Client: A loop tryptophan stands out at this site on the sensory transduction protein RegX3.

The target sequence: MIKVLLVEDDVRLADALAGALEARGYVVDQVRTGQGALTAAPVDIVLLDLGLPDMDGVDLCRRLRERADGADTGIIMVTARGRQSERVRGLRSGADDYVVKPLAVDELCARMEAVLRRTRRRPEDPPLSVGPLSVDLATRTVTRGEAPVDLTRKEFDLLAALVREAGSVVSREHLLLRVWQTSWPGTLRTLEVHIGTLRSKLDVPGLIETVRGVGYRVAAVEADATTATSGGSGEPSVPVAPAQTARRP

The starting minibinder: SDDDELERRIARLRALAQRAWEKFAAFLERVLAAGKGPSNPVLERLDRYEDRFLEFQDRLEEALEERRRRR

Computed backbone of the complex, before any changes:
Amino acid sequence: MIKVLLVEDDVRLADALAGALEARGYVVDQVRTGQGALTAAPVDIVLLDLGLPDMDGVDLCRRLRERADGADTGIIMVTARGRQSERVRGLRSGADDYVVKPLAVDELCARMEAVLRRTRRRPEDPPLSVGPLSVDLATRTVTRGEAPVDLTRKEFDLLAALVREAGSVVSREHLLLRVWQTSWPGTLRTLEVHIGTLRSKLDVPGLIETVRGVGYRVAAVEADATTATSGGSGEPSVPVAPAQTARRP
Amino acid sequence: SDDDELERRIARLRALAQRAWEKFAAFLERVLAAGKGPSNPVLERLDRYEDRFLEFQDRLEEALEERRRRR
């Protein structure tokens, strides 16, 4: 059971959100103040409203991260404000993600799952095989065979966001939030530029699929599983049909 | 007054965000017009222009939110 600490002083919102999360299998403890959060028992993930009555929510994030269990705890900042500077401050203070109200509960759960996957990532984890590429999320390196692929910081962050969700469509909005920490629509053009340069540098046809009107997808990752299939007489591998389910008009 | 200072800050941030937007937009248009994918230094410069605009925009939104809280 995943344990959640909900830090929210609005009782009606807290009760509604806790109920929705509990219906999805989470165990939810509620506190209404930053001090309450600092004295709470350890949990797997904290949902932290910035509008707390007793302290600055960004400062609370820093203090939670400084606790002995801080490195193992996911922290998502939830606020009515979507401001980039506050998001940047929160992320620099140790938040794992930052979302703006109003929330769809299914979207929040997806972000919680992504954060939990990231907090469980270890430096010793093996690189991921993505077609002919080896992507090492821990060292932030990409190789094609033995040859390094020289990516900019944003290009790597973009690839990493896609690879972490391999097989699934990652929406344009999610990519903007993850890589540029913004919801500003003007950044969609910059996203398109980076997708183009990434495709060119990786040089793997069809690796990054455009799902028109929605976002992008990297084909399912073969996670370090070297097939033990005998390479015998060079029999062709069985093709895996791509899932082509999400489309927009 | 404190309200006057907030209004001056909002005006300053609007001007800074507008100038940063203009630099970013002009550079992005040059990148798009070149046709081929930009080199790493060019792409990194595009990102720096965009990040500066986004930072000013966020500061502006914060100041506007503060004004709403005071009213």

How do they meet?

Consultant: That tryptophan, Trp184, lies against binder Phe53 and Leu54. Along the same binder helix, the second, acidic side chains meet the target's Lys154, Thr190 and His194, while the first helix reaches its Arg189. Numbers above 71 always denote target residues here. However plausible, these structures and binding effects are predictions, not measurements.

Client: Is Asp51→Phe expected to increase affinity?

Consultant: No, a large decrease is expected. Asp51, on the second helix, forms a salt bridge with target Lys154. Phenylalanine cannot pair with that charge, which may be why no reliable binding pose emerges.

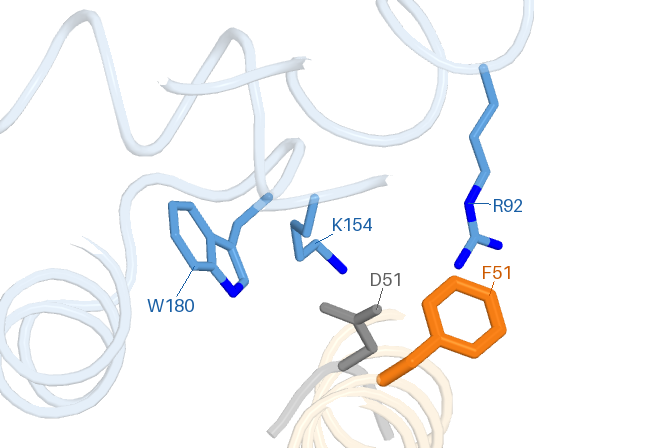
Asp51→Phe, with the old side chain gray, the new one orange, and target Arg92, Lys154 and Trp180 blue. In every panel, a dashed line is a polar contact in that particular model; the text goes by what most predictions agree on, which may be fewer bonds.

Client: Is Leu32→Met predicted to give a better binder?

Consultant: No, a comparable one. Either side chain only grazes target Arg189 and Val193 from the first helix. The starting design remains our template, the best so far.

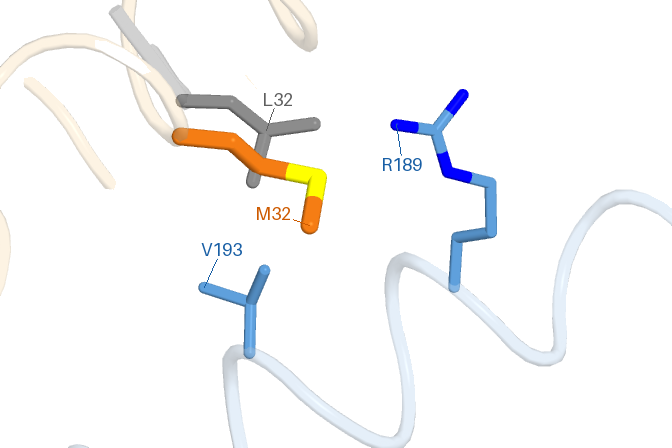
Leu32→Met beside target Arg189 and Val193.

Client: Should Glu61→Asn be considered a downgrade?

Consultant: No, a predicted upgrade, and it enters the template. Glu61, on the second helix, brushes target Arg83, while asparagine has no lasting partner. The contacts don't explain the gain.

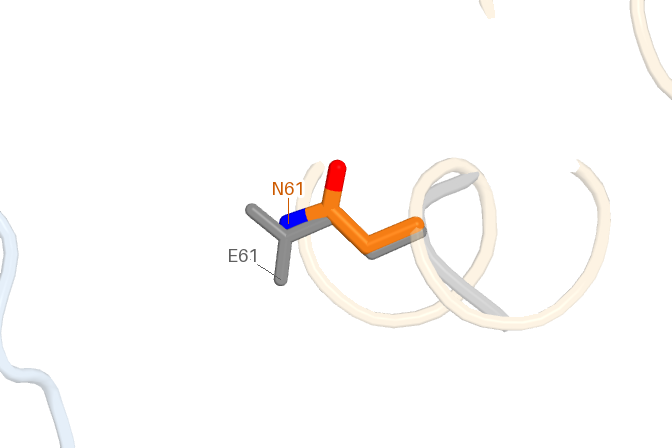
Glu61→Asn, with the old binder laid onto the new pose and no target residue close enough to draw.

Client: Should we expect higher affinity from Asn40→Asp/Asp51→Tyr/Phe53→Leu?

Consultant: No, much lower affinity is expected, with no dependable pose. In the template, Asn40 hydrogen-bonds to target Asp150 and Lys201, Asp51 pairs with Lys154, and Phe53 rests against Trp184. Aspartate might repel Asp150, tyrosine lacks the charge, and leucine offers less surface, but this round cannot separate those effects.

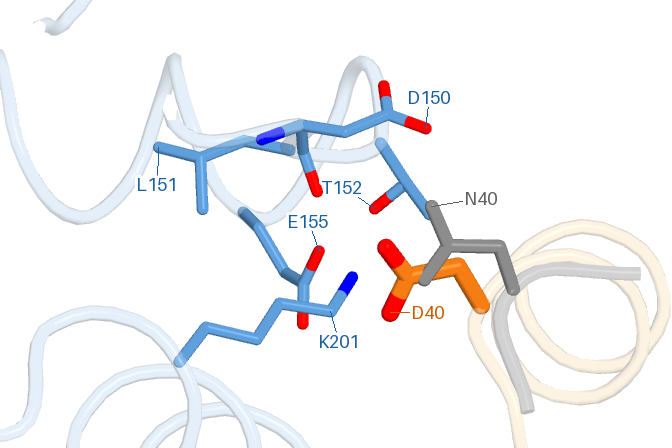
Asn40→Asp, laid onto the earlier pose, near target Asp150, Thr152 and Lys201.

Client: Is Asp51→Phe predicted to be better on the current template?

Consultant: No, predicted worse. The bridge to target Lys154 disappears, the ring finds no stable contact, and binder Leu54 loses its packing against target Trp180. This position seems to need charge more than bulk.

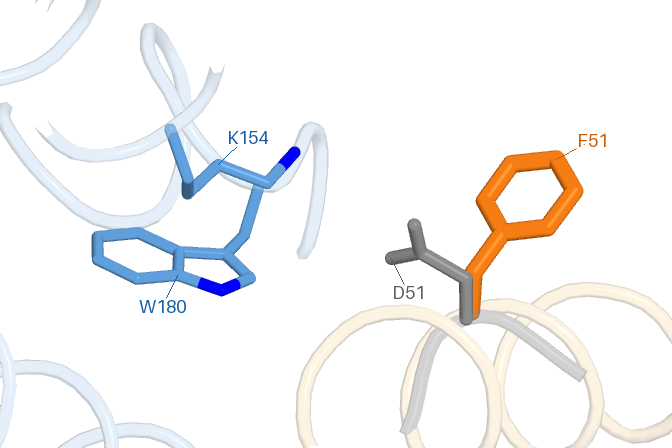
Asp51→Phe beside target Lys154 and Trp180.

Client: Is Phe24→Ile/Asn40→Lys/Leu54→Phe a downgrade?

Consultant: Yes, a large predicted one, and the binder can't be placed with confidence. The template's Phe24 and Leu54 both touch target Trp184, so reshaping them may spoil that fit. Lysine at 40 could disrupt asparagine's hydrogen bonds and repel target Lys201. No single change can be blamed.

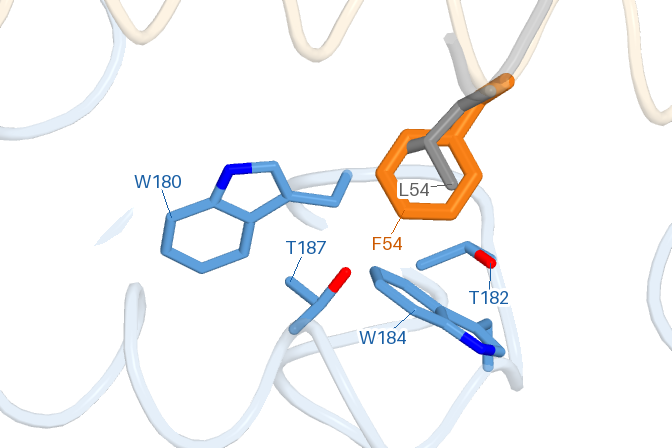
Leu54→Phe, laid onto the earlier pose, among target Trp180, Thr182, Trp184 and Thr187.

Client: Is Asp4→Glu expected to strengthen binding?

Consultant: No, it is expected to make no difference. This early first-helix position keeps its charge, and neither side chain engages the target.

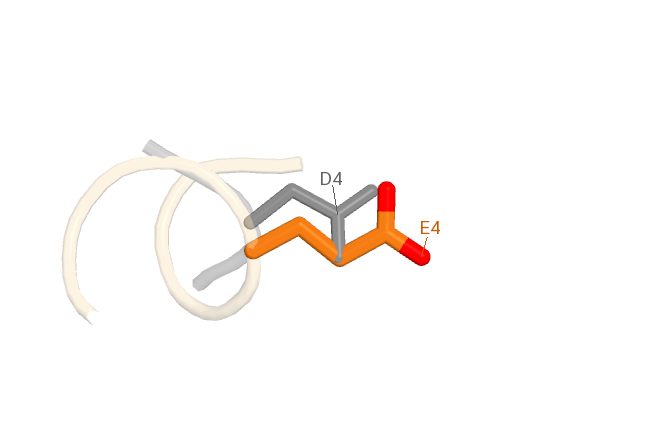
Asp4→Glu, with the old binder laid onto the new pose and no target residue nearby.

Client: Is the Glu44→Arg variant predicted to be the better binder?

Consultant: No, predicted far worse. Both side chains lean on target Thr152 from the second helix, so that contact doesn't explain it. The charge reversal might, since the target's next residues, Arg153 and Lys154, are also positive.

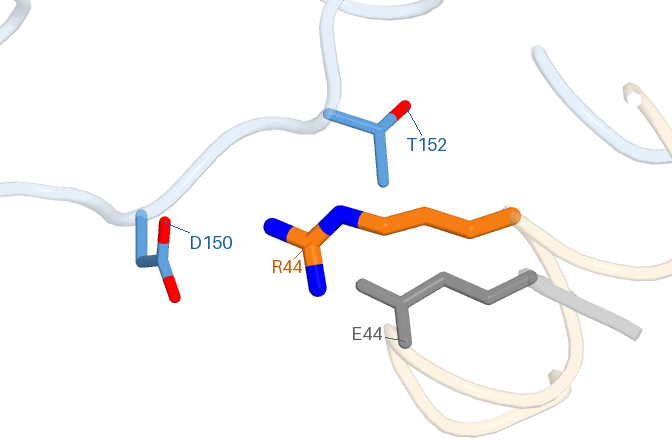
Glu44→Arg beside target Asp150 and Thr152.

Client: Would Phe24→Thr be a step down?

Consultant: Yes, a predicted step down. Phe24 reaches from the first helix to target Trp184, and the small, polar threonine loses that contact. Binder Trp21 and Leu46 gain contacts with target Gly186 and Thr190, respectively, but apparently cannot replace the aromatic packing.

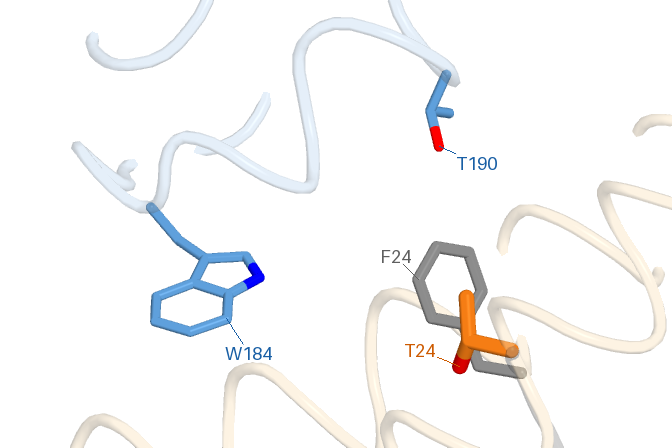
Phe24→Thr beside target Trp184 and Thr190.

Client: Is Glu44→Lys expected to raise affinity?

Consultant: No, a steep drop is expected. Glutamate sits against target Thr152, whereas the lysine variant has no convincing pose. Both positive replacements fare badly, which supports the idea of charge repulsion.

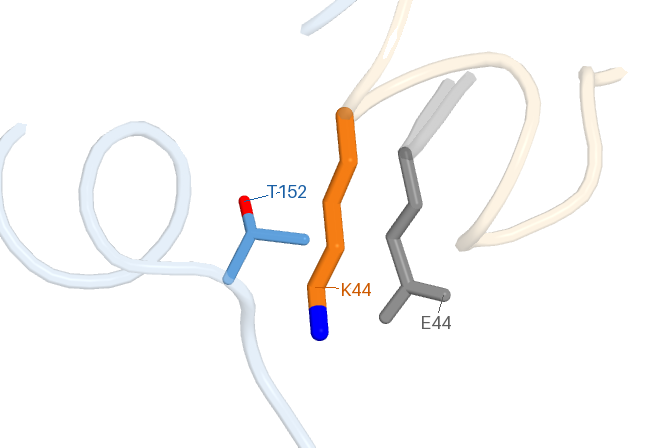
Glu44→Lys beside target Thr152.

Client: Is Leu46→Val predicted to bind better?

Consultant: No, predicted much worse. Both residues only skim target Thr190, so the contacts offer no reason. Perhaps the shorter, beta-branched valine supports the second helix less well.

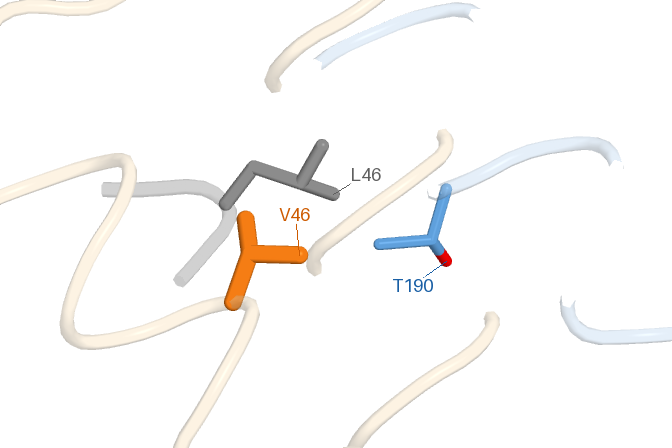
Leu46→Val beside target Thr190.

Client: Should Val31→Ala/Leu46→Pro/Asp47→Tyr count as a downgrade?

Consultant: Yes, a severe one in the predictions, with no trustworthy pose. Val31 and Leu46 make only glancing target contacts, but Asp47 hydrogen-bonds to target His194 and lies against Lys154. Tyrosine may crowd that polar spot, proline may kink the helix, and alanine may loosen packing. Their shares are unknown.

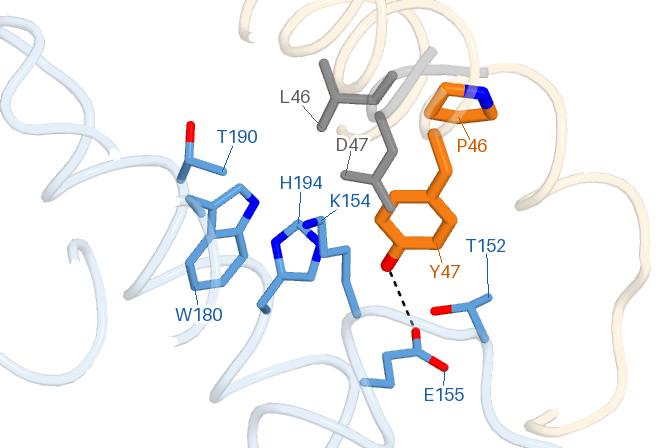
Asp47→Tyr and Leu46→Pro near target Lys154, Thr190 and His194.

Client: Is Arg68→Ala expected to improve affinity?

Consultant: No, about the same affinity is expected. Near the end of the second helix, neither residue holds a target contact. The template keeps arginine.

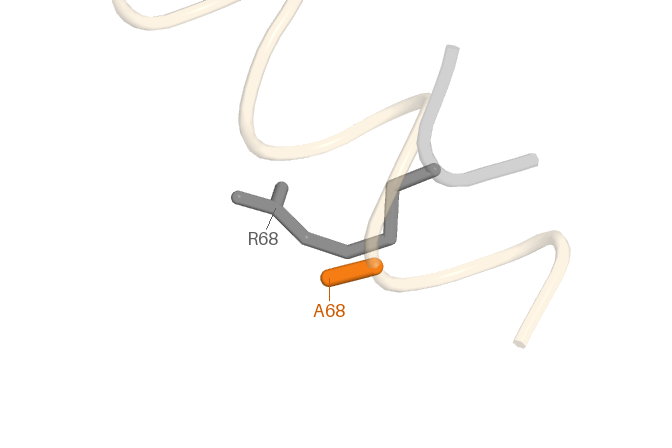
Arg68→Ala, with no target residue close enough to draw.

Client: Is Glu50→Asp predicted to beat the template?

Consultant: No, predicted far worse. Glu50, midway along the second helix, hydrogen-bonds to and nestles against target Thr187 and Thr190. Aspartate keeps the bonds but loses the Thr190 packing, although binder Asp47 gains a hydrogen bond to target Trp180. With the charge unchanged, reach seems to matter.

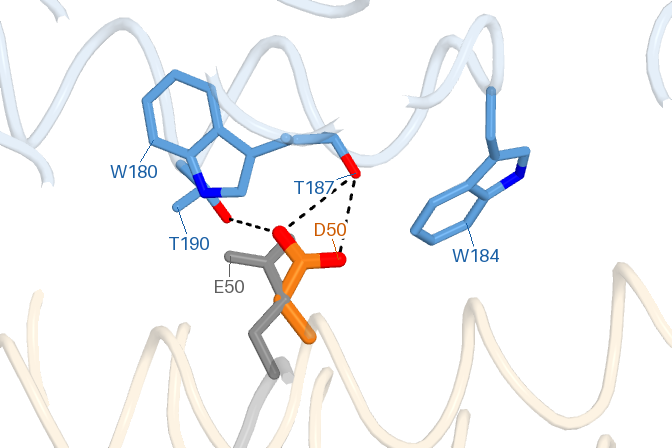
Glu50→Asp among target Trp180, Trp184, Thr187 and Thr190.

Client: Is Glu50→Lys a step backward?

Consultant: Yes, a large predicted loss, leaving the pose uncertain. Lysine has length, but cannot accept hydrogen bonds from those target threonines. The position probably needs both glutamate's reach and its carboxylate.

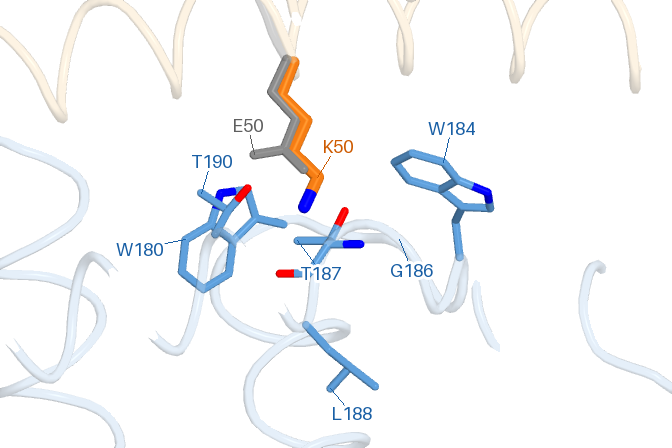
Glu50→Lys, laid onto the earlier pose, near target Trp180, Thr187 and Thr190.

Client: Is Ala17→Lys/Glu29→Ala/Gln57→Met expected to increase affinity?

Consultant: Yes, an increase is expected, and all three join the template. Gln57, on the second helix, hardly reaches target Trp184, while methionine lays its flexible, nonpolar chain against the ring. On the first helix, Ala29 gives up glutamate's salt bridge to target Arg189, and position 17 has no steady partner either way. Methionine is a plausible contributor, but this round doesn't isolate it.

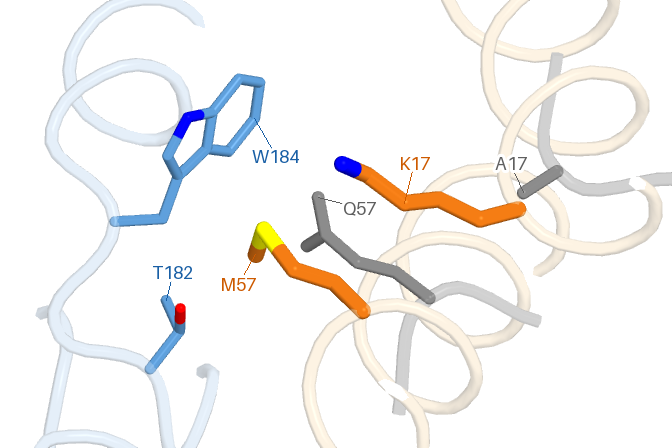
Gln57→Met and Ala17→Lys, with target Thr182 and Trp184.

Client: Is the Ala25→Glu variant predicted to be the better binder?

Consultant: Yes, predicted better, and the change is kept. Alanine has no persistent target contact, whereas glutamate forms a salt bridge with target Arg189. Sitting one helical turn from position 29, it likely restores the charge pairing that Glu29 supplied.

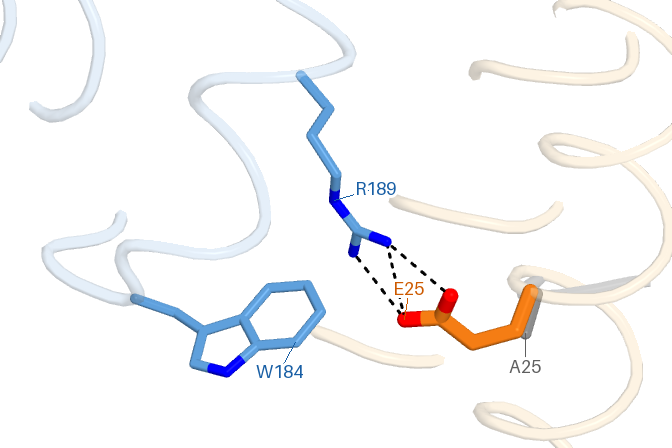
Ala25→Glu beside target Trp184 and Arg189.

Client: Which design is best overall?

Consultant: The one carrying Ala17→Lys/Ala25→Glu/Glu29→Ala/Gln57→Met/Glu61→Asn. It is predicted to be far better than the start, with a confidently modelled interface.

Its sequence: SDDDELERRIARLRALKQRAWEKFEAFLARVLAAGKGPSNPVLERLDRYEDRFLEFMDRLNEALEERRRRR

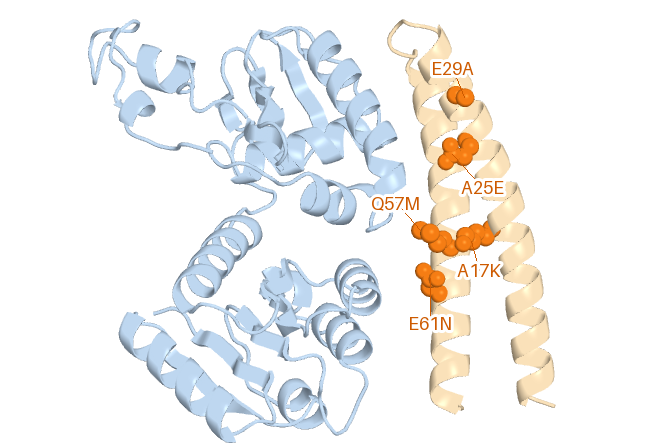
The final complex, with the target pale blue, the binder pale orange, and side chains that differ from the start as orange spheres.

Client: What does this target want from a binder?

Consultant: The predictions favor acidic side chains facing its positive ones. In the final model, binder Asp51 pairs with target Arg153 and Lys154, and Glu25 with Arg189. Binder Asp58 and Glu62 also pair with Arg92 and Arg89, respectively, though no round tests them.

They favor glutamate at binder position 44, against target Thr152, and at 50, against Thr187 and Thr190. Binder Asn40 and Asp47 supply further hydrogen bonds, but neither is changed alone. Around target Trp184, they favor aromatic and nonpolar side chains: binder Trp21, Phe24, Phe53, Leu54 and Met57.

They argue against positive charge at binder positions 44 or 50, a shorter acid at 50, an aromatic ring at 51, threonine at 24, and valine at 46, even though that position scarcely meets the target.